# Nanobody substitutions at an interface with PerR

The target was the peroxide-responsive repressor PerR from Eubacteriales.

Target sequence: MKYSRQRRLILDIVKSNPVHPTAEWVYQQAREEMPSIGIATVYRNLNALSNIGEIERISSADGIDRFDGNAAEHYHMQCCKCGKLIDLKAKDTAALEELRKVINTTFDVAGEDITVTTTLLRGVCDKCADTKN

Starting nanobody (VHH) binder, numbered sequentially along the chain: QVQLVESGGGLVQSGDSLRLSCTASGRTSNIFGTGWYRQAPGKRRELVADIFPQGYTDYADSVKGRFTISRDNTKDTVYLQMNSLKPEDTAVYYCNAEAYDKGSRYWGKGTQVTVSS

Structure prediction before any mutation:
């Protein structure tokens, strides 16, 4: 699909962000280049990009959606102490494949294999764990 | 599926205020935007106001400063406070909800607002 100037800008903002931005953060950045862009346009384009797999929408426990420019299958953890959303790195590719197999054999579903797009886990991040109280 | 029920319309005089309510039910967690549109006879349906997560809002120029959109998440209800009403505000006001799925839009049946001079 051909991307509009607005959709290309929004995609670039999400992909350039080293953290998982909120729609509001994307909106603020987009206005720096396109001052007339509206919040509605930002939400609609983020939704469209998510639906076609260019980005991933992450619904967190605090009710605030975040967007990941890395749409490849992976896992996130929200820190119980500081609230940060952290990408979980697998020890190796074989470990991820085994986890996928367990997911697909654990649940009683008909049809195709279960595809993991977004998984939100809760735990304590390295920084909060290191600040032992 | 989301269902929207509007209330609060009526007949008022120029300069009066009205408050419209839109209550959502069903799969409301998939909604990212809720708003009000209006349609006067012989005219296209036009945006009045939208509200997005964390309270971000958007307004039509013709209603800025007079209308305020707000949300009560505990009641799944969005309000449109309409102050300093004018005869040109006469229209059927529709609640609209926009979903994350393929951008599906849900509409209420509308509520009539009539402003006499």
């Amino acid at each position: 699909m051909k991307y509009s100037r607005q959709r290309r800008l929004i995609l670039d903002i999400v992909k350039s962000n080293p953290v998982h931005p909120t729609a509001e953060w994307v909106y603020q950045q987009a206005r720096e280049e396109m001052p007339s862009i509206g919040i509605a346009t930002v939400y609609r384009n983020l939704n469209a990009l998510s639906n076609i797999g260019e980005i991933e929408r992450i619904s967190s426990a605090d009710g605030i959606d975040r967007f990941d420019g890395n749409a490849a299958e992976h896992y996130h953890m929200q820190c119980c102490k500081c609230g940060k959303l952290i990408d979980l790195k697998a020890k190796d590719t074989a470990a991820l494949e085994e986890l996928r197999k367990v997911i697909n054999t654990t649940f009683d579903v008909a049809g195709e294999d279960i595809t993991v797009t977004t998984t939100l886990l809760r735990g304590v991040c390295d920084k909060c764990a290191d600040t032992k109280n | 599926q989301v269902q929207l029920v509007e209330s609060g319309g009526g007949l008022v005089q120029s300069g009066d205020s009205l408050r419209l309510s839109c209550t959502a039910s069903g799969r409301t967690s998939n909604i990212f935007g809720t708003g009000w549109y209006r349609q006067a006879p012989g005219k296209r349906r036009e945006l009045v106001a939208d509200i997005f997560p964390q309270g971000y809002t958007d307004y039509a120029d013709s209603v800025k400063g007079r209308f305020t959109i707000s949300r009560d998440n505990t009641k799944d209800t969005v309000y449109l406070q309409m102050n300093s009403l004018k005869p040109e505000d006469t229209a059927v006001y529709y609640c609209n909800a926009e979903a994350y799925d393929k951008g599906s839009r849900y509409w209420g049946k509308g509520t009539q607002v009539t402003v006499s001079s």

All structures and binding effects were predicted in silico, not measured.

## CDR1 and CDR2 around the target's Tyr43

F32Y, in CDR1, was predicted to enhance binding. The starting binder could not be placed reliably on the target, whereas the variant settled with Tyr32 against the target's helical residues Tyr43 and Asn47. Tyrosine keeps the aromatic ring and adds a hydroxyl, which may suit this partly polar surface. The variant became the parent sequence, the base for further substitutions until another improved on it.

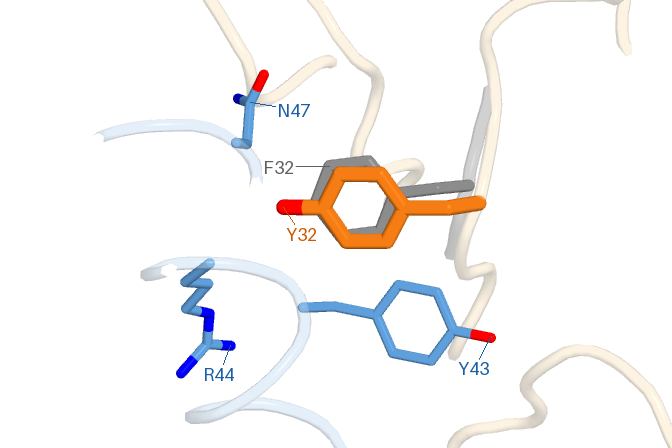
F32Y beside the target's Tyr43, Arg44 and Asn47, with the old side chain in gray, the new one in orange and target residues in blue. The close-ups each come from a single predicted structure, whose polar contacts are dashed; a bond that most other predictions lack is treated as absent in the text.

With Y32G in place, the binder was expected to bind far more loosely. Glycine removed the ring that had rested on the target's Tyr43 and Asn47, and the model no longer found a dependable binding mode. Lost packing and a more flexible loop could both have contributed.

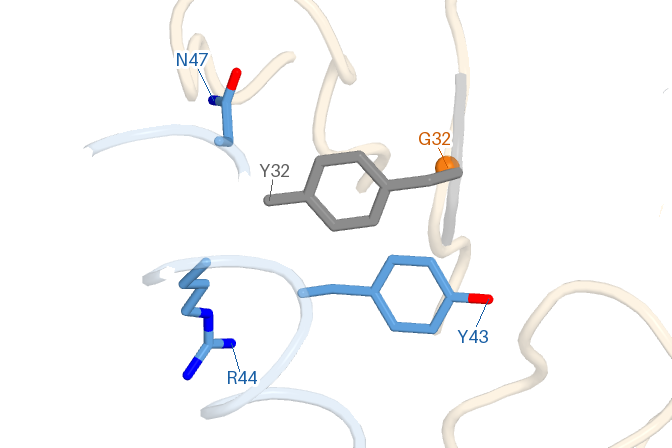
Y32G laid onto the parent's pose, near the target's Tyr43, Arg44 and Asn47.

The F52V variant, in CDR2, was dropped for much weaker predicted binding. Phe52 had covered the target's Ile39, Ala40 and Tyr43, a largely hydrophobic patch. Valine is also hydrophobic but probably too short to span it, and the variant's placement became uncertain.

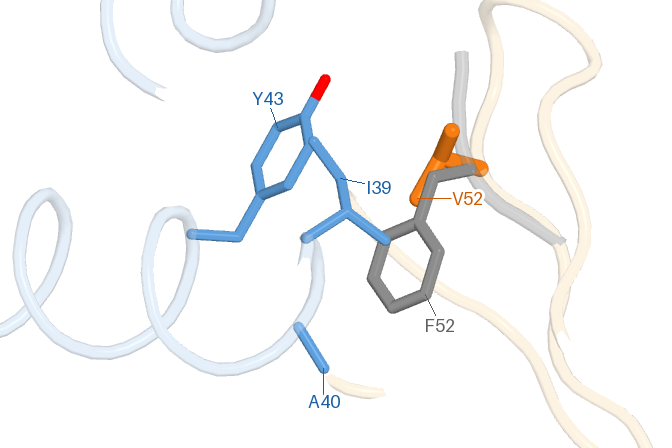
F52V laid onto the parent's pose, near the target's Ile39, Ala40 and Tyr43.

## CDR3 near the target's Asn47

Put simply, A99L made the modelled binder hold the target much less tightly. Ala99 had hydrogen-bonded to the target's Asn47 through its backbone, and no reliable complex emerged with leucine. Since leucine offers the same backbone groups, its bulk may instead have disturbed the shape of CDR3.

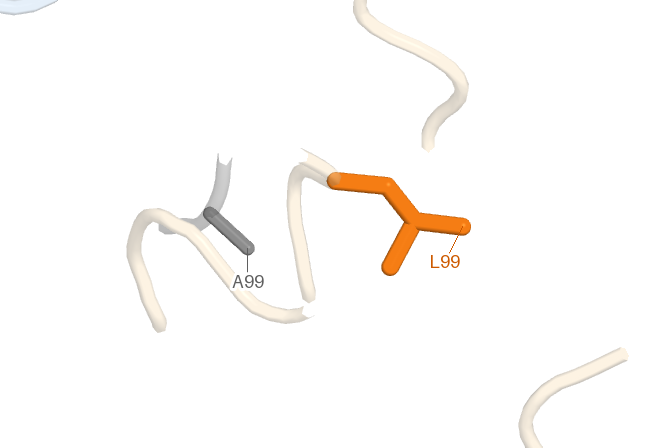
A99L, with no target residue close enough to be drawn.

Predicted binding after D101L was far worse than that of the parent sequence. Asp101 had only grazed the target's Asn47 and Asn51, yet leucine left the binder without a well-defined position. A branched, nonpolar side chain may fit poorly beside these polar amides.

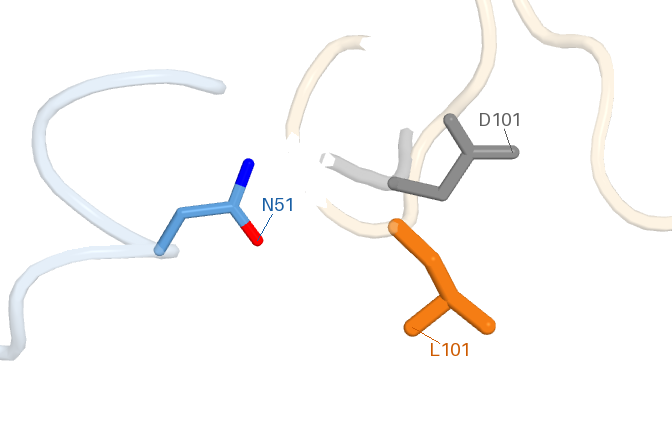
D101L near the target's Asn51.

## The tyrosines of CDR2 and CDR1

Y56F, in CDR2, was a predicted loss for binding. Tyr56 had lain against the target's Glu24, Tyr27 and Ile39 and hydrogen-bonded to Gln28. Phenylalanine lacks the hydroxyl, and the variant could not be positioned with confidence. Losing that bond was a possible cause, though this comparison could not show that it was essential.

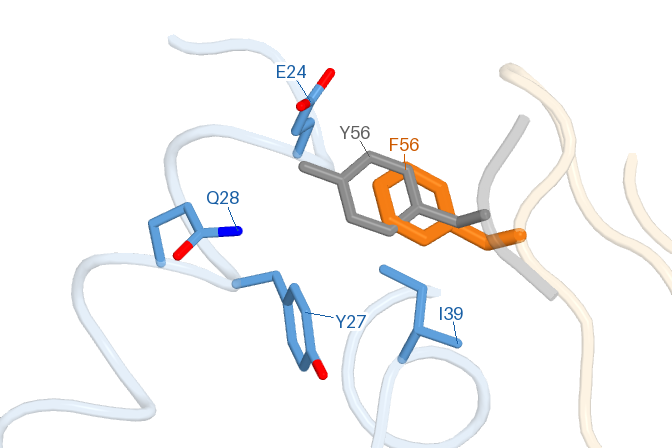
Y56F among the target's Glu24, Tyr27, Gln28 and Ile39.

The prediction for Y32L was reduced binding. The CDR1 tyrosine's packing on the target's Tyr43 and Asn47 gave way to an uncertain arrangement. Leucine supplies hydrophobic bulk, but neither the flat ring nor the hydroxyl that this site seemed to prefer.

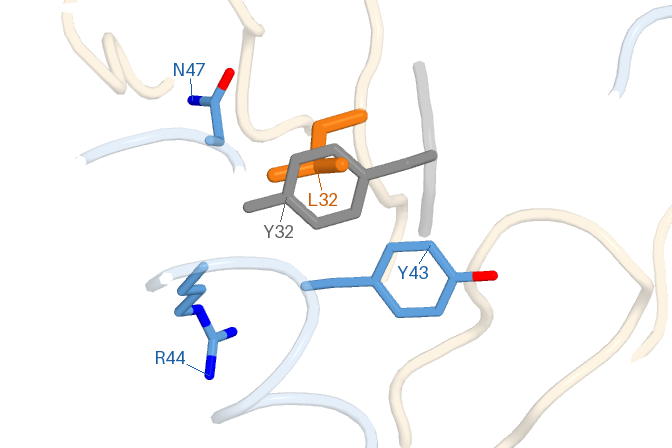
Y32L near the target's Tyr43, Arg44 and Asn47.

## CDR2 and CDR3 along the target's helices

With G55D and D101G introduced together, the binder was predicted to bind more tightly. Position 55, in CDR2, made no lasting contact with the target as either residue. In CDR3, the marginal contacts of Asp101 became backbone hydrogen bonds from Gly101 to the target's Asn47 and Asn51. The binder's Lys102 also came to rest on Asn51, while Ala99 lost its backbone bond to Asn47.

Glycine's small size and flexibility may have let the loop approach the helix, but neither substitution was tested alone, so the credit could not be assigned. Both entered the parent sequence.

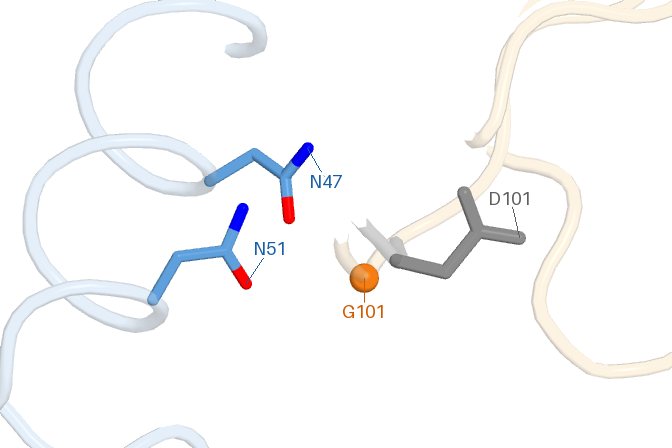
D101G beside the target's Asn47 and Asn51.

The variant combining Y56T and E98D was set aside, with far poorer predicted binding. Thr56 hydrogen-bonded to the target's Glu24 and still touched Ile39, but gave up tyrosine's contacts with Tyr27 and Gln28. In CDR3, Asp98 retained the salt bridge that Glu98 had made with the target's Arg44. The binder's Gly101 and Lys102 both lost hold of the target's Asn51, suggesting that the loop had shifted.

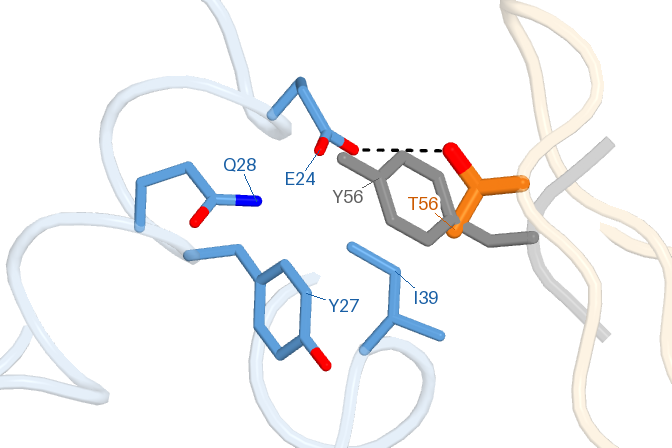
Y56T among the target's Glu24, Tyr27, Gln28 and Ile39.

On its own, E98D made the binder stick less tightly in the prediction. The salt bridge to the target's Arg44 persisted, so the contacts did not explain the decline, although aspartate's shorter reach may have strained the pairing. The larger loss in the double variant suggested that Y56T had added to the damage there.

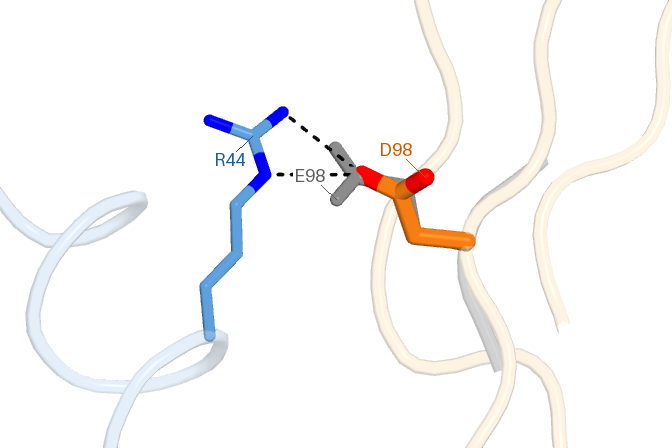
E98D opposite the target's Arg44.

## CDR3 between the target's helix and strands

Computed binding after Y100R fell far below that of the parent sequence. Tyr100 had bridged the target's helical Tyr43 and Asn47 and its strand residues Arg57 and Phe67. With arginine, no trustworthy binding mode remained. The substitution removed an aromatic ring and probably brought a positive charge close to Arg57.

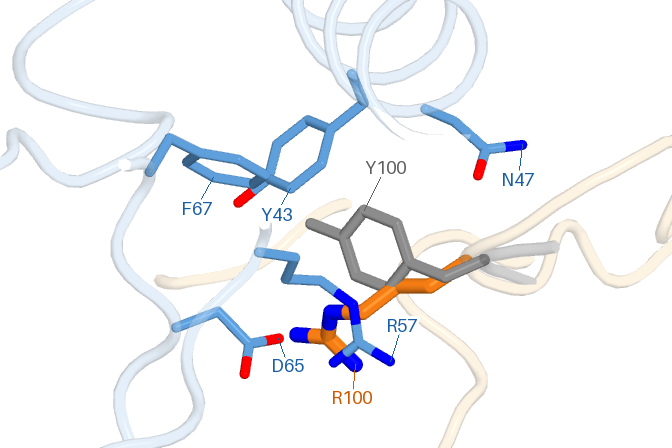
Y100R laid onto the parent's pose, near the target's Tyr43, Asn47, Arg57, Asp65 and Phe67.

Y100W was a predicted gain for binding. Trp100 kept the tyrosine's contacts with the target's Tyr43, Asn47, Arg57 and Phe67, reached Leu46 as well, and hydrogen-bonded to Asp65. The larger indole ring probably filled the site more completely while offering its NH to the carboxylate. This substitution joined the parent sequence.

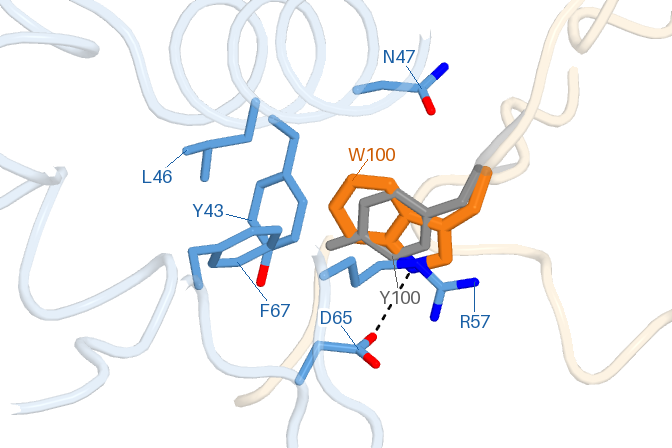
Y100W among the target's Tyr43, Leu46, Asn47, Arg57, Asp65 and Phe67.

## Loop residues facing the target's polar side chains

Y56L was predicted to leave binding about the same and was not carried forward. Leu56 packed against the target's Glu24 and Ile39 without tyrosine's contact with Tyr27 or its bond to Gln28. That bond was therefore apparently dispensable in this parent sequence. The contacts did not explain why leucine was tolerated when phenylalanine had not been, though the parent had changed in between.

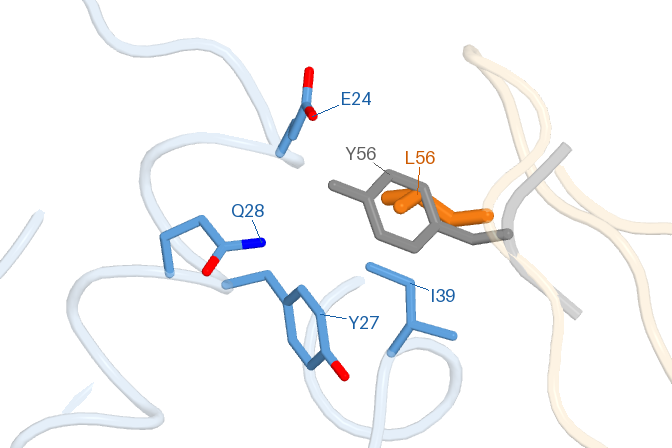
Y56L among the target's Glu24, Tyr27, Gln28 and Ile39.

With K102Y in CDR3, the binder was expected to bind much as before. Tyr102 packed on the target's Asn51, as lysine had, and added a hydrogen bond to its backbone. A new bond can bring little net benefit when it merely replaces bonds to water, which may have happened here. Lys102 was retained.

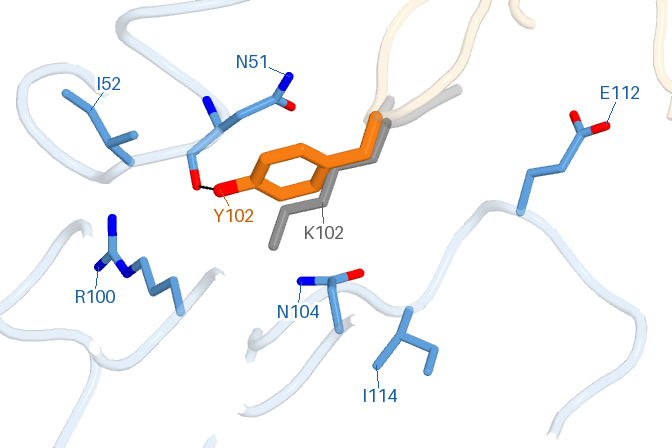
K102Y, with the old binder laid onto the new pose, near the target's Asn51, Ile52, Arg100, Asn104, Glu112 and Ile114.

The Y32L variant, made again from the updated parent sequence, was dropped for weaker predicted binding. This time Leu32 did pack on the target's Tyr43 and Asn47. The binder's Asn30 gained a hydrogen bond to the target's Arg57, and its Asp50 a salt bridge with Arg44. However, the bonds from Tyr56 to Gln28 and from Trp100 to Asp65 disappeared. Tyr32 may thus have helped to seat the other loops.

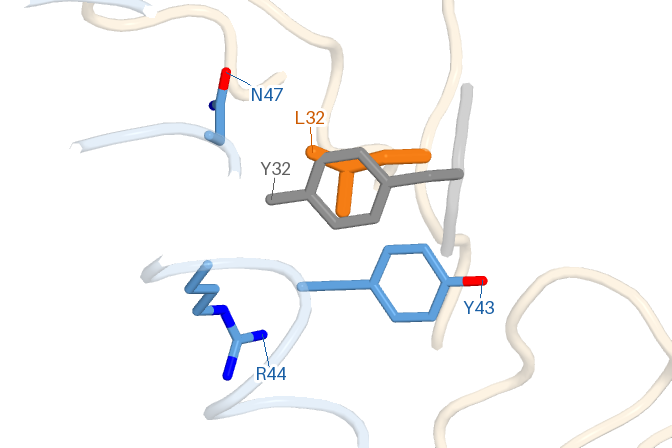
Y32L in the updated parent, near the target's Tyr43, Arg44 and Asn47.

In short, G101R loosened the binder's predicted grip. Arg101 preserved the backbone hydrogen bond to the target's Asn47 but lost the one to Asn51. A long side chain may have hindered the close approach that glycine allowed, consistent with the earlier result for leucine.

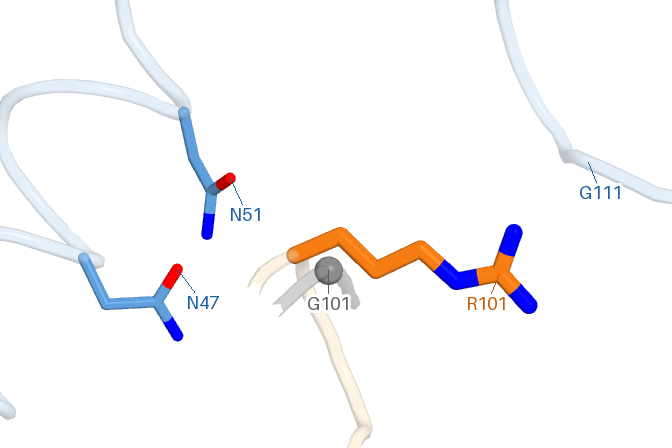
G101R, with the old binder laid onto the new pose, near the target's Asn47, Asn51 and Gly111.

Modelled binding after R105K was on par with that of the parent sequence. Either residue put a positive CDR3 charge near the target's Arg44, so any repulsion presumably remained. A hydrogen bond appeared between the binder's Tyr56 and the target's Glu24 without evident benefit, and Arg105 was kept.

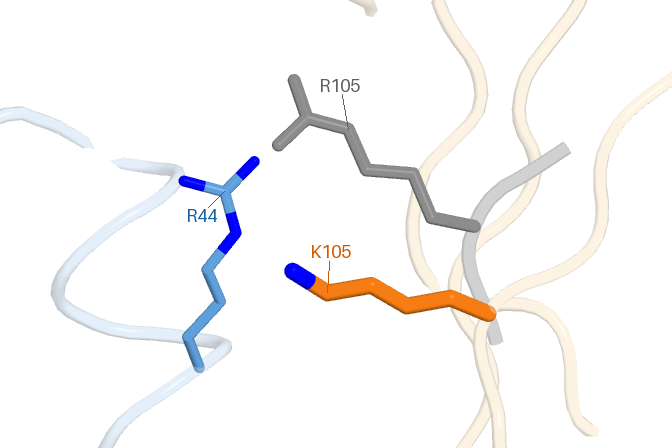
R105K near the target's Arg44.

Together, Y32H and G101L were a large predicted loss for binding. The parent had packed Tyr32 on the target's Tyr43 and Asn47 and bonded the Gly101 backbone to Asn47 and Asn51, but the variant had no convincing placement. Histidine is smaller and more polar than tyrosine, and leucine had already fared badly at position 101. Either substitution, or both, could have been responsible.

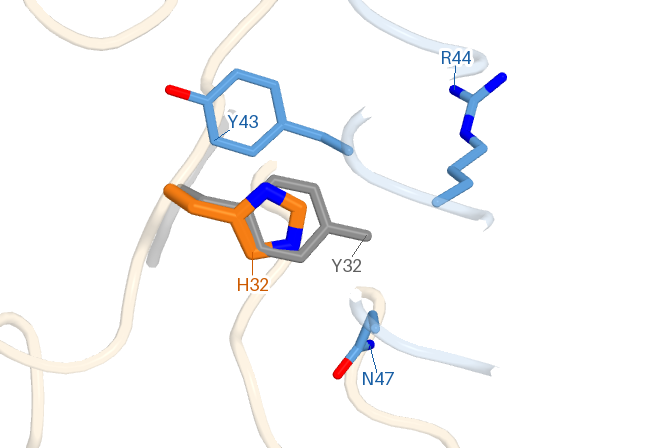
Y32H near the target's Tyr43, Arg44 and Asn47.

## The interface as a whole

The best design carried F32Y, G55D, Y100W and D101G. It was predicted to bind far better than the starting nanobody, with moderate confidence in the modelled interface.

Final sequence: QVQLVESGGGLVQSGDSLRLSCTASGRTSNIYGTGWYRQAPGKRRELVADIFPQDYTDYADSVKGRFTISRDNTKDTVYLQMNSLKPEDTAVYYCNAEAWGKGSRYWGKGTQVTVSS

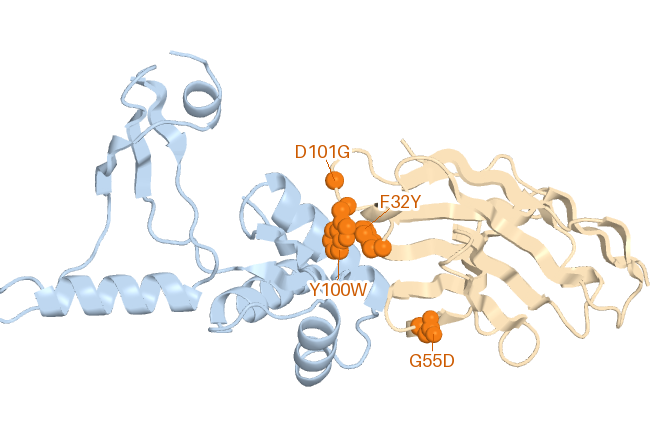
The final complex, with the target in pale blue, the binder in pale orange and side chains that differ from the start as orange spheres.

The predictions favored aromatic side chains around the target's Tyr43: tyrosine at binder position 32, phenylalanine at 52, and tryptophan at 100, where it also reached the strands and bonded to Asp65. They favored glutamate at 98 for pairing with the target's Arg44, and glycine at 101, with its backbone against Asn47 and Asn51. Binder positions 56, 102 and 105 allowed some latitude, accepting leucine, tyrosine and lysine respectively, while the contribution of Asp55 remained unresolved.

The changes to avoid, according to the predictions, were smaller side chains at 32, 52 or 98, added bulk at 99 or 101, phenylalanine or probably threonine at 56, and arginine at 100.